Scientist: This site sets two chemical demands at once. Its strands offer greasy side chains and open backbone, which call for a snug, mostly nonpolar partner, yet arginines crowd the same surface and call for negative charge or flat aromatic rings. The target is a solute-binding protein family 3 N-terminal domain-containing protein from Spirochaeta lutea, and the binder is a nanobody. Every structure and every change in binding discussed here is a model's prediction; none has been measured.
Target sequence: MMAGSLIMSACSDSETRALDLPVEELIVTRGRFGVIQPHYARIHEEADSSSRVVDLVRRGGVVELIEAAPFETLERGSVDYWYSVAYSIVLPNGSPQSREGWIFGQDLVLFTTRARAQNASAQLGDGVYGHE
Starting nanobody: QVQLVESGGGLVQPGGSLRLSCAASGFKFIIEFSNWYRQVPGQGLEWVTSILYDDSKNYADSVKGRFTVSRDNPKSTVSLQMNSLKPEDTGVYYCMAIFEDEGLGNHWGQGTQVTVSS

Structure prediction before any mutation:
């Protein structure tokens, strides 16, 4: 591969990111926004289904992906990653508060931009096709 | 607009009990999810407990075994039974609920003070 010889000199430093070695990490870096697909998605304290559920986000909710757990997990019959996400709540005093938590990837469809995620969210309100 | 009304807070001695209530005003609503949070001045909100649509319940480690959350959908009410209270449980307790109707969004009560002091 042409990038291989150049990568042999740069590969030892950061080439794994450029070589696309972990497909799962590329999904995370390219999909910065997720849209909740089921009626509710559970927000967990840790990247583990046995960890406490600290919140729910409704179908169509838009979350920003912060990171992915470095391992795949089998949950509810699906193999996927846990993602750390940011989402907002509004406190009783009217102040918005950003919160973070872990959500299992099965509950998300990922998008590269907020605008695409927002469009997909709007289409979930119209029917079952939420990523258009 | 739906309002949540919290009640049951107050001053109690260590080892005592309180029962907090969080009820939707107006029409009867199906509560699909509810959280209790608490806040000590100078700190962020602390999650205390969740009750989910399937009646699954989760508790913060600091309250597990002492607190019990319950839901009464005919009354559109979530309750928090707090036993064996400690000074560390002092704070303003907020109820948040999500209703079955997709147009209602998340709703918050105004908070109720719980003070555990000898």
């Amino acid at each position: 591969m042409m990038a291989g010889s150049l990568i042999m000199s740069a590969c030892s430093d950061s080439e794994t990111r450029a070589l696309d070695l972990p497909v799962e990490e590329l999904i995370v870096t390219r999909g910065r926004f997720g849209v909740i697909q089921p009626h509710y998605a559970r927000i967990h304290e840790e990247a583990d289904s046995s960890s406490r559920v600290v919140d729910l986000v409704r179908r169509g909710g838009v979350v920003e992906l912060i990171e992915a757990a470095p391992f795949e997990t089998l949950e509810r019959g699906s193999v996927d990653y846990w993602y750390s996400v940011a989402y907002s709540i509004v406190l009783p005093n009217g102040s918005p508060q950003s919160r973070e938590g872990w959500i299992f990837g099965q509950d998300l469809v990922l998008f590269t931009t907020r605008a695409r995620a927002q469009n997909a969210s709007a289409q979930l309100g119209d029917g079952v096709y939420g990523h258009e | 607009q739906v309002q949540l009304v919290e009640s049951g807070g107050g001053l109690v001695q260590p080892g005592g009990s309180l029962r907090l209530s969080c009820a939707a005003s107006g029409f009867k609503f199906i509560i699909e999810f509810s959280n209790w949070y608490r806040q000590v001045p100078g700190q962020g909100l602390e999650w205390v407990t969740s009750i989910l649509y399937d009646d699954s319940k989760n508790y913060a480690d600091s309250v597990k075994g002492r607190f019990t959350v319950s839901r009464d959908n005919p009354k559109s009410t979530v309750s928090l039974q707090m036993n064996s209270l400690k000074p560390e449980d002092t704070g303003v307790y907020y109820c948040m609920a999500i209703f079955e109707d997709e147009g209602l969004g998340n709703h918050w009560g105004q908070g109720t003070q719980v003070t555990v002091s000898s």
Numbering simply runs along each chain. The target's strands supply Tyr40, Arg42, Val54 to Arg58 and Ile89 to Leu91, and its loops add His39, Arg52 and Val53. The starting design is the first incumbent. Trial 1 is Asn35Arg, in the binder's CDR1. How does it do?

Colleague: Predicted affinity falls, so the incumbent stays. The Asn35 side chain hydrogen-bonds to the backbone of the target's Val54, while the model cannot place Arg35 with confidence. Probably a long, charged side chain doesn't fit where a small polar one did.

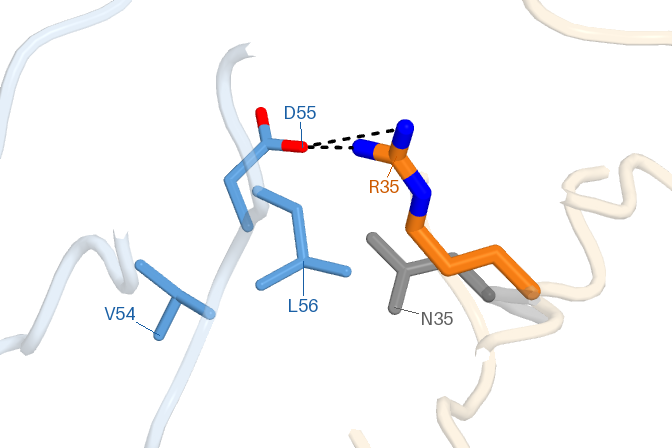
Close-up of Asn35Arg, with the old side chain gray, the new one orange and the target's Val54, Asp55 and Leu56 blue. Dashes in these pictures mark polar contacts in a single prediction; the text goes by what most predictions agree on, which may be fewer bonds.

Scientist: Trial 2 combines Asp54Leu and Tyr59Ser, in and beside CDR2, with Asp101Gly in CDR3. What happens?

Colleague: Predicted affinity is essentially unchanged, and the incumbent stays. Asp54 and Asp101 only graze the target's Arg42 and Arg58, and their replacements make no lasting contact. Tyr59 just brushes Arg52; Ser59 hydrogen-bonds to it through its own backbone. The binder's Tyr37 also comes to rest on the target's Arg99. With so little contact at stake, a flat result is unsurprising.

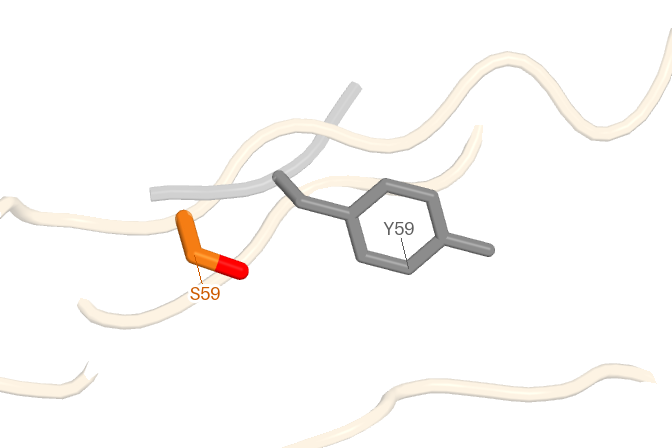
Close-up of Tyr59Ser, with no target residue near enough to be drawn.

Scientist: Trial 3 pairs Asn58Tyr in CDR2 with Ile98Glu in CDR3. Does the pair help?

Colleague: It outperforms the incumbent in silico by a wide margin and replaces it. Asn58 touches the target's Val53, whereas Tyr58 hydrogen-bonds to Arg42 and lies against Arg42 and Leu56. Ile98 leans on Arg58; Glu98 does too, and adds a salt bridge. The binder also shifts, moving the Asn35 hydrogen bond to the backbone of Leu56 and losing Asp61's salt bridge with Arg52. An aromatic ring and a negative charge both plausibly suit this arginine-rich surface, but the trial can't divide the credit.

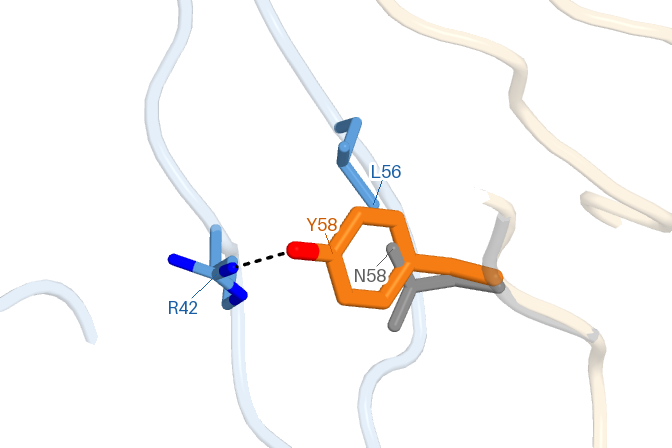
Close-up of Asn58Tyr, with the old binder laid onto the new pose and the target's Arg42 and Leu56 drawn.

Scientist: Trial 4 makes Glu32Tyr and Asn35Phe in CDR1, plus Gly105Asp in CDR3. Is this set any better?

Colleague: No, it underperforms in silico, and the incumbent holds. Tyr32 gains a hydrogen bond to the target's His39, which Glu32 merely skims. Phe35 rests on Leu56 but gives up Asn35's hydrogen bond to that residue's backbone. Position 105 stays marginal. The binder's Phe33 and Ser50 also lose Leu56, and Tyr94 loses Leu91. A bulky ring at 35 may disturb its neighbors, though three edits share the blame.

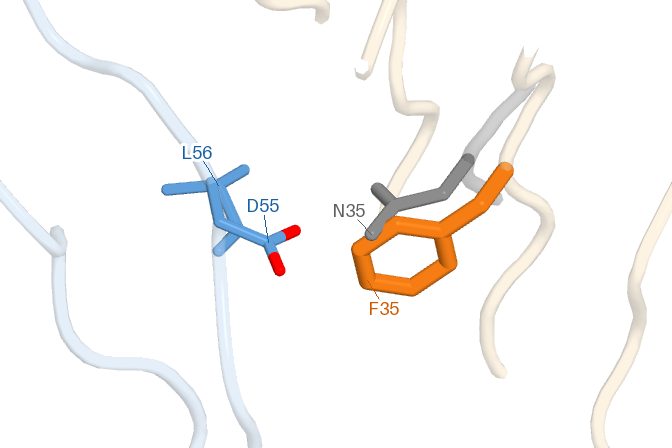
Close-up of Asn35Phe, with the target's Asp55 and Leu56 drawn.

Scientist: Trial 5 enlarges a CDR1 aromatic with Phe33Trp and trims CDR3 with Leu104Val. What is the verdict?

Colleague: Predicted affinity falls steeply, so nothing carries forward. Trp33 actually covers more of the target, adding Val57 and Arg58 to Tyr40 and Leu56. Leu104's faint contact with Tyr129 disappears, and so does Asn35's hydrogen bond to the Leu56 backbone. The larger ring may crowd that bond out, but the contacts don't account for so big a drop.

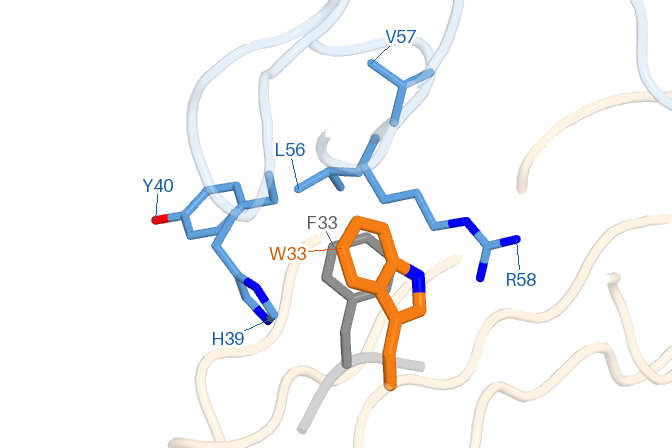
Close-up of Phe33Trp, with the target's His39, Tyr40, Leu56, Val57 and Arg58 drawn.

Scientist: Trial 6 is a single CDR3 edit, Glu98Trp, which gives up a charge facing Arg58. Is that a good trade?

Colleague: Predicted affinity rises, and the Trp98 design becomes the incumbent. Glu98 touches the target's Arg58 and forms a salt bridge with it; Trp98 keeps the contact without the salt bridge. The likely reason is that a broad aromatic surface suits arginine even better here.

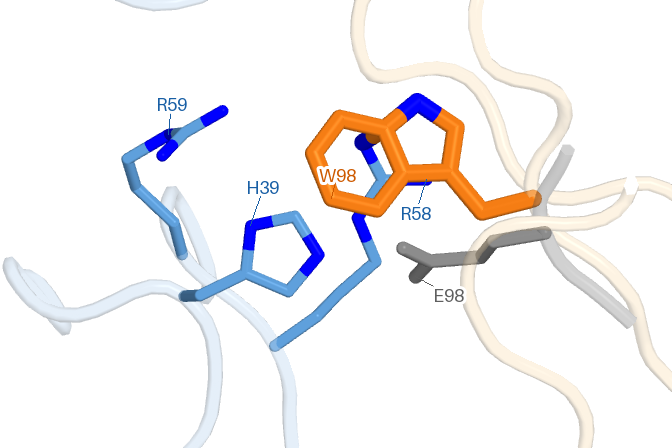
Close-up of Glu98Trp, with the target's His39, Arg58 and Arg59 drawn.

Scientist: Trial 7 puts Glu32Leu in CDR1 together with Asn106Thr in CDR3. Where does that land?

Colleague: Far below the incumbent in predicted affinity, so the incumbent remains. Glu32 sits against the target's His39, while Leu32 turns to Tyr40. Position 106 has no lasting contact either way. The pose moves: Phe33 trades Tyr40 for Asp55, Leu52 picks up Arg42 and Val53, and the hydrogen bonds from Asn35 to the Leu56 backbone and from Tyr37 to Asp55 vanish. Losing a negative charge beside a basic surface may matter, but two edits are mixed.

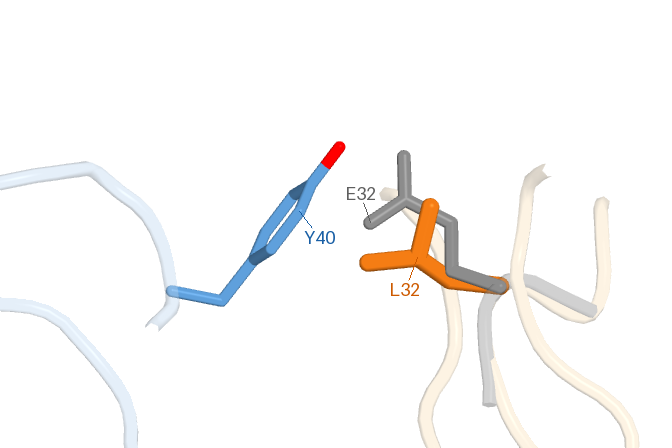
Close-up of Glu32Leu, with the old binder laid onto the new pose and the target's Tyr40 drawn.

Scientist: Trial 8 keeps Glu32Leu but adds Trp98Glu and Gly103Ser, both in CDR3. Can the restored charge at 98 compensate?

Colleague: It can't: the trio underperforms badly in silico, and the incumbent stays. Leu32 still touches the target's His39, and Glu98 recovers its salt bridge with Arg58. After a shift in pose, Asp61 bonds with Arg52 and Leu52 reaches Leu56, but Trp47 loses Leu56. Position 103 makes no steady contact before or after. The new salt bridges evidently don't offset what is lost.

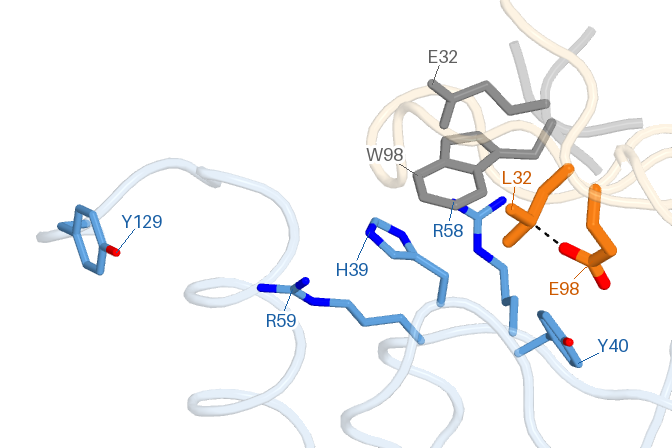
Close-up of Glu32Leu and Trp98Glu, with the target's His39, Tyr40, Arg58, Arg59 and Tyr129 drawn.

Scientist: Trial 9 swaps Phe33Gln in CDR1 and Leu52Tyr in CDR2, moving an aromatic ring from one loop to the other. Does it pay?

Colleague: Predicted affinity drops sharply, and the incumbent is kept. Phe33 covers the target's Tyr40, Leu56 and Arg58, whereas Gln33 holds nothing steadily. Tyr52 keeps Tyr40 and adds Leu56. In the shifted pose, Trp108 gains a hydrogen bond to the Val90 backbone, but those from Asn35 to the Leu56 backbone and from Gln39 to Gln97 are lost. A polar side chain is probably a poor stand-in for a ring on this greasy patch.

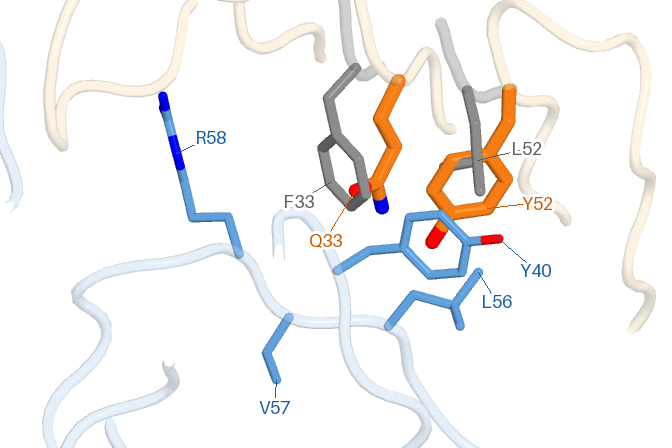
Close-up of Leu52Tyr and Phe33Gln, with the target's Tyr40, Leu56, Val57 and Arg58 drawn.

Scientist: Trial 10 tests Glu32Leu alone. What does it show?

Colleague: By itself it causes a large fall in predicted affinity, so the incumbent stands. As in trial 7, Leu32 moves from the target's His39 to Tyr40, and Asn35 and Tyr37 lose their hydrogen bonds. Trp47 and Tyr58 gain contact with Arg52, without rescuing the design. The missing negative charge is the simplest explanation.

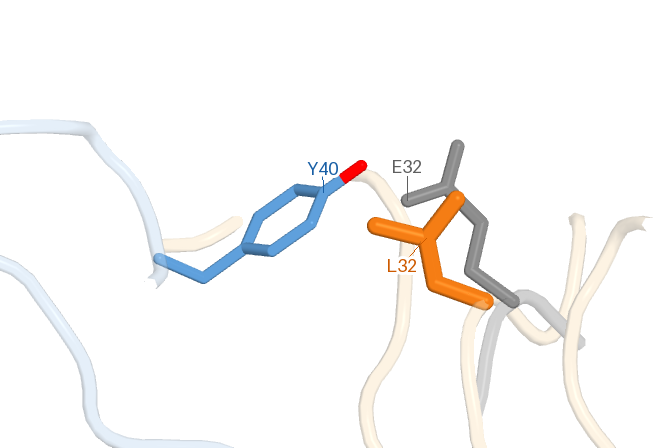
Close-up of Glu32Leu alone, with the old binder laid onto the new pose and the target's Tyr40 drawn.

Scientist: Trial 11 joins Tyr53Leu in CDR2 to Trp98Glu in CDR3. Better or worse?

Colleague: Worse in silico, and the incumbent is unchanged. Tyr53 rests on the target's His39; Leu53 finds no lasting partner. Glu98 regains the Arg58 salt bridge, and Glu102 meets Tyr129. Losing two aromatic rings probably costs more than the charge returns, though the shares are unknown.

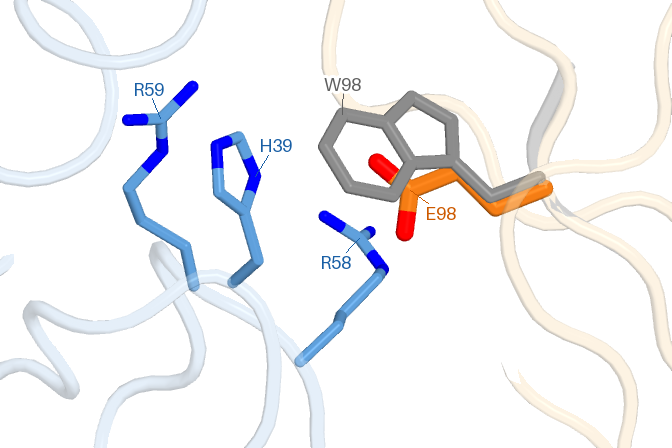
Close-up of Trp98Glu, with the target's His39, Arg58 and Arg59 drawn.

Scientist: Trial 12 is Asp101Gly by itself, in CDR3. Any effect?

Colleague: None to speak of: predicted affinity holds level, and the incumbent stays. Neither residue has a steady target contact, which fits the result, even though Tyr58 loses its hydrogen bond to Arg42.

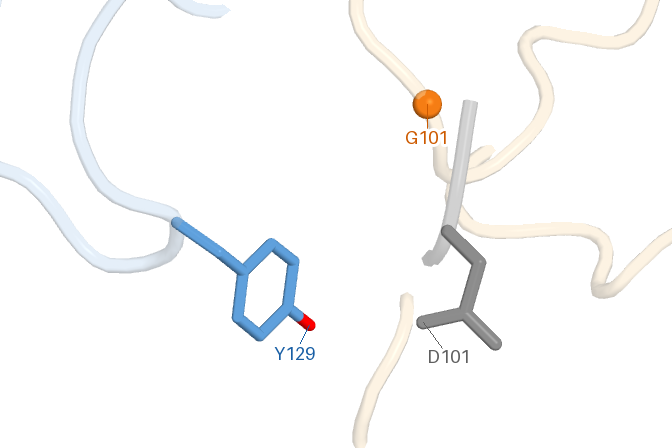
Close-up of Asp101Gly, with the target's Tyr129 drawn.

Scientist: Trial 13 is Gly103Val, also in CDR3. Does a larger side chain help there?

Colleague: No, predicted affinity falls and the edit is dropped. Neither Gly103 nor Val103 holds the target, but Trp47 loses Leu56. Valine is bulkier and less flexible than glycine, which may strain the loop.

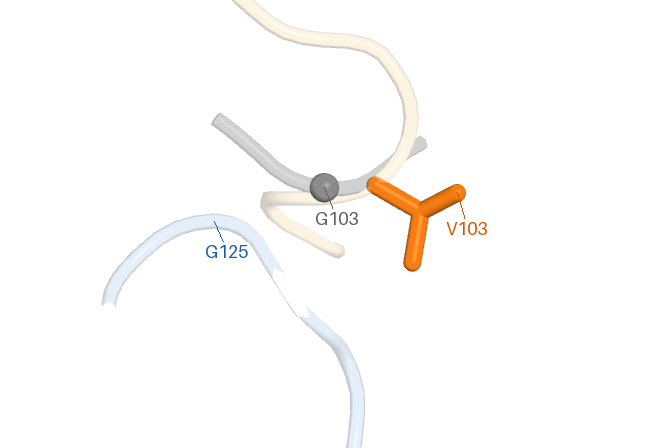
Close-up of Gly103Val, with the target's Gly125 drawn.

Scientist: Trial 14 is Ser50Lys in CDR2. Can a long, charged side chain work there?

Colleague: It underperforms heavily in silico, leaving the incumbent in place. Ser50 nestles against the target's Leu56, while Lys50 has no reliable placement. Size and positive charge both seem ill-suited to this spot.

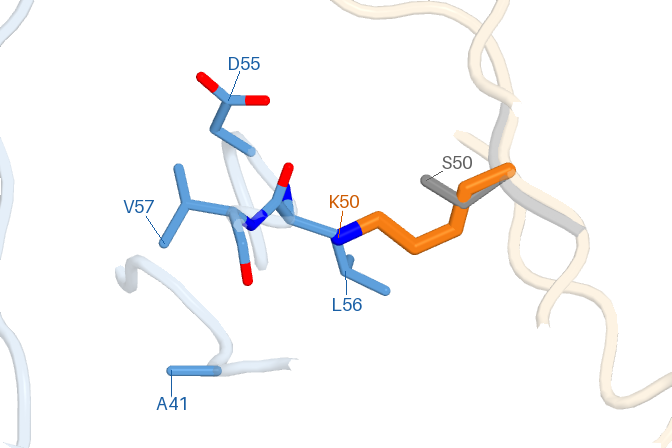
Close-up of Ser50Lys, with the variant laid onto the earlier design's pose and the target's Ala41, Asp55, Leu56 and Val57 drawn.

Scientist: Trial 15 is Leu104Pro in CDR3. Does the change matter?

Colleague: Hardly; predicted affinity stays about level, and the incumbent is retained. Leu104's contact with the target's Gly125 goes. Tyr58 gains Tyr40 but loses its hydrogen bond to Arg42, and Phe33 lets go of Tyr40. Gains and losses may simply cancel.

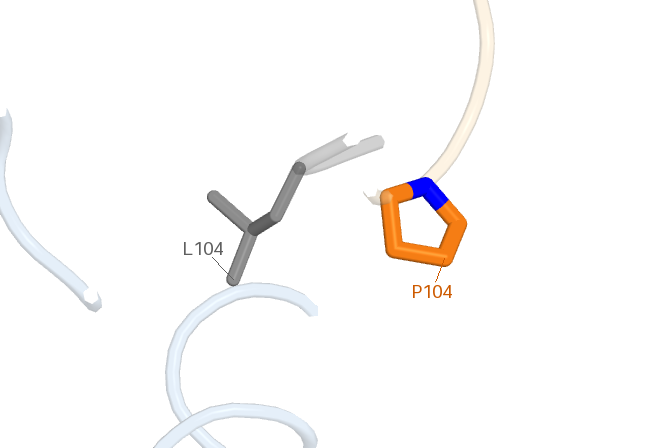
Close-up of Leu104Pro, with the old binder laid onto the new pose and no target residue near enough to be drawn.

Scientist: Trial 16 returns to CDR1 with Asn35Asp, nearly the same size. Is it tolerated?

Colleague: Not at all: predicted affinity falls by a large margin, and the incumbent stays. Asn35's hydrogen bond to the Leu56 backbone is gone, and Asp35 can't be placed confidently. With size almost constant, the added negative charge is the likely culprit.

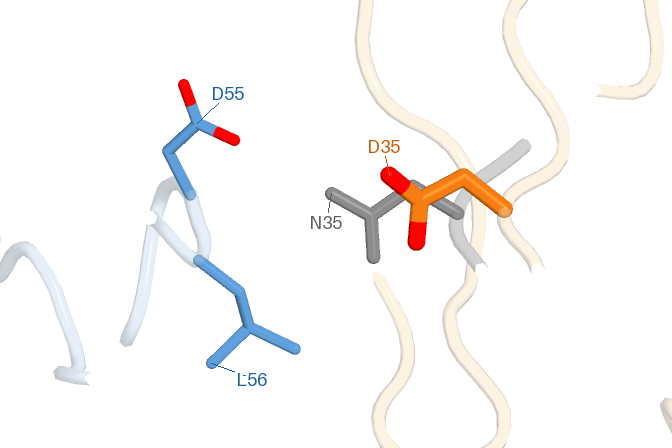
Close-up of Asn35Asp, with the target's Asp55 and Leu56 drawn.

Scientist: Trial 17 changes three CDR3 residues: Glu100Ile, Asp101Glu and Leu104Gln. How do they fare together?

Colleague: They outperform the incumbent in silico and are carried forward. Ile100 settles on the target's Tyr129, where Glu100 had no steady contact. Glu101 barely reaches Tyr129, and Gln104 gives up Gly125. Trp98 now extends to Asp126 and Gly127, while Tyr58 exchanges its Arg42 hydrogen bond for contact with Tyr40. Extra nonpolar contact may help, but the three edits can't be separated.

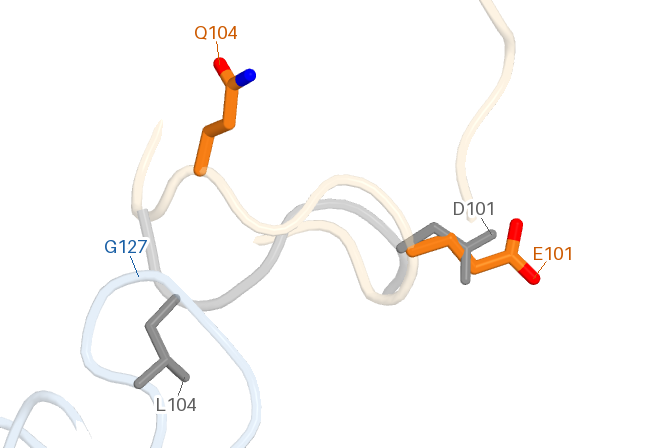
Close-up of Leu104Gln and Asp101Glu, with the old binder laid onto the new pose and the target's Gly127 drawn.

Scientist: Trial 18 sets Tyr53Leu in CDR2 beside Gly103Ile in CDR3. Does the new incumbent accept them?

Colleague: Predicted affinity falls, so they are rejected. Leu53 again loses the target's His39, and Ile103 loses Gly103's slight touch on Gly127. A missing ring and a bulkier loop residue are both plausible causes.

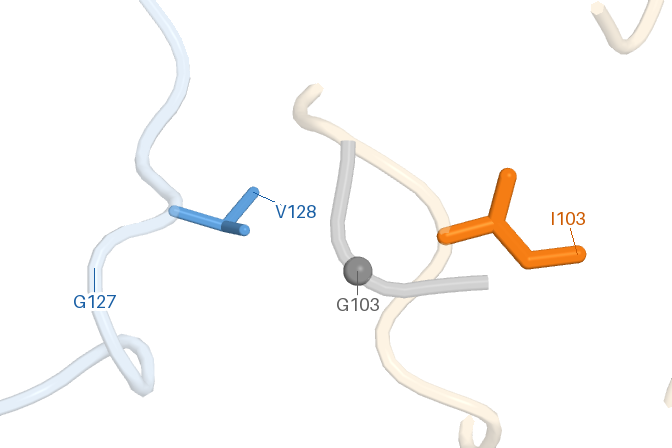
Close-up of Gly103Ile, with the target's Gly127 and Val128 drawn.

Scientist: So which design finishes on top, and what does this target want?

Colleague: The trial 17 design does, with predicted affinity far above the start. It carries Asn58Tyr, Ile98Trp, Glu100Ile, Asp101Glu and Leu104Gln.
Final nanobody: QVQLVESGGGLVQPGGSLRLSCAASGFKFIIEFSNWYRQVPGQGLEWVTSILYDDSKYYADSVKGRFTVSRDNPKSTVSLQMNSLKPEDTGVYYCMAWFIEEGQGNHWGQGTQVTVSS

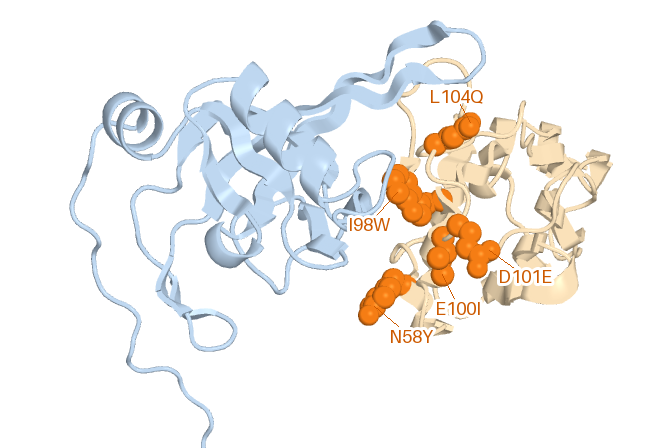
The whole final complex, with the target pale blue, the binder pale orange and the side chains that differ from the start shown as orange spheres.

Scientist: And the lessons, position by position?

Colleague: The predictions favor a small, neutral, polar Asn35 that hydrogen-bonds to the Leu56 backbone; arginine and aspartate each fail there alone, and phenylalanine fails in company. They favor a negative charge at 32, which in the final model forms a salt bridge with the target's Arg58; leucine alone is costly. Position 50 favors small serine over lysine.

Aromatic rings suit the surface around the target's arginines. Trp98 beats glutamate in a direct swap, and Tyr58 arrives with a large gain shared with Glu98. Phe33 and Tyr53 also look worth keeping, although their replacements were only tried alongside other edits, and tryptophan at 33 did no better.

In CDR3, Gly103 is best left alone, since valine hurts by itself. Positions 101 and 104 tolerate change, and a nonpolar residue at 100 is promising but unproven on its own. Above all, the predictions warn against counting contacts: several variants gain some and still lose predicted affinity.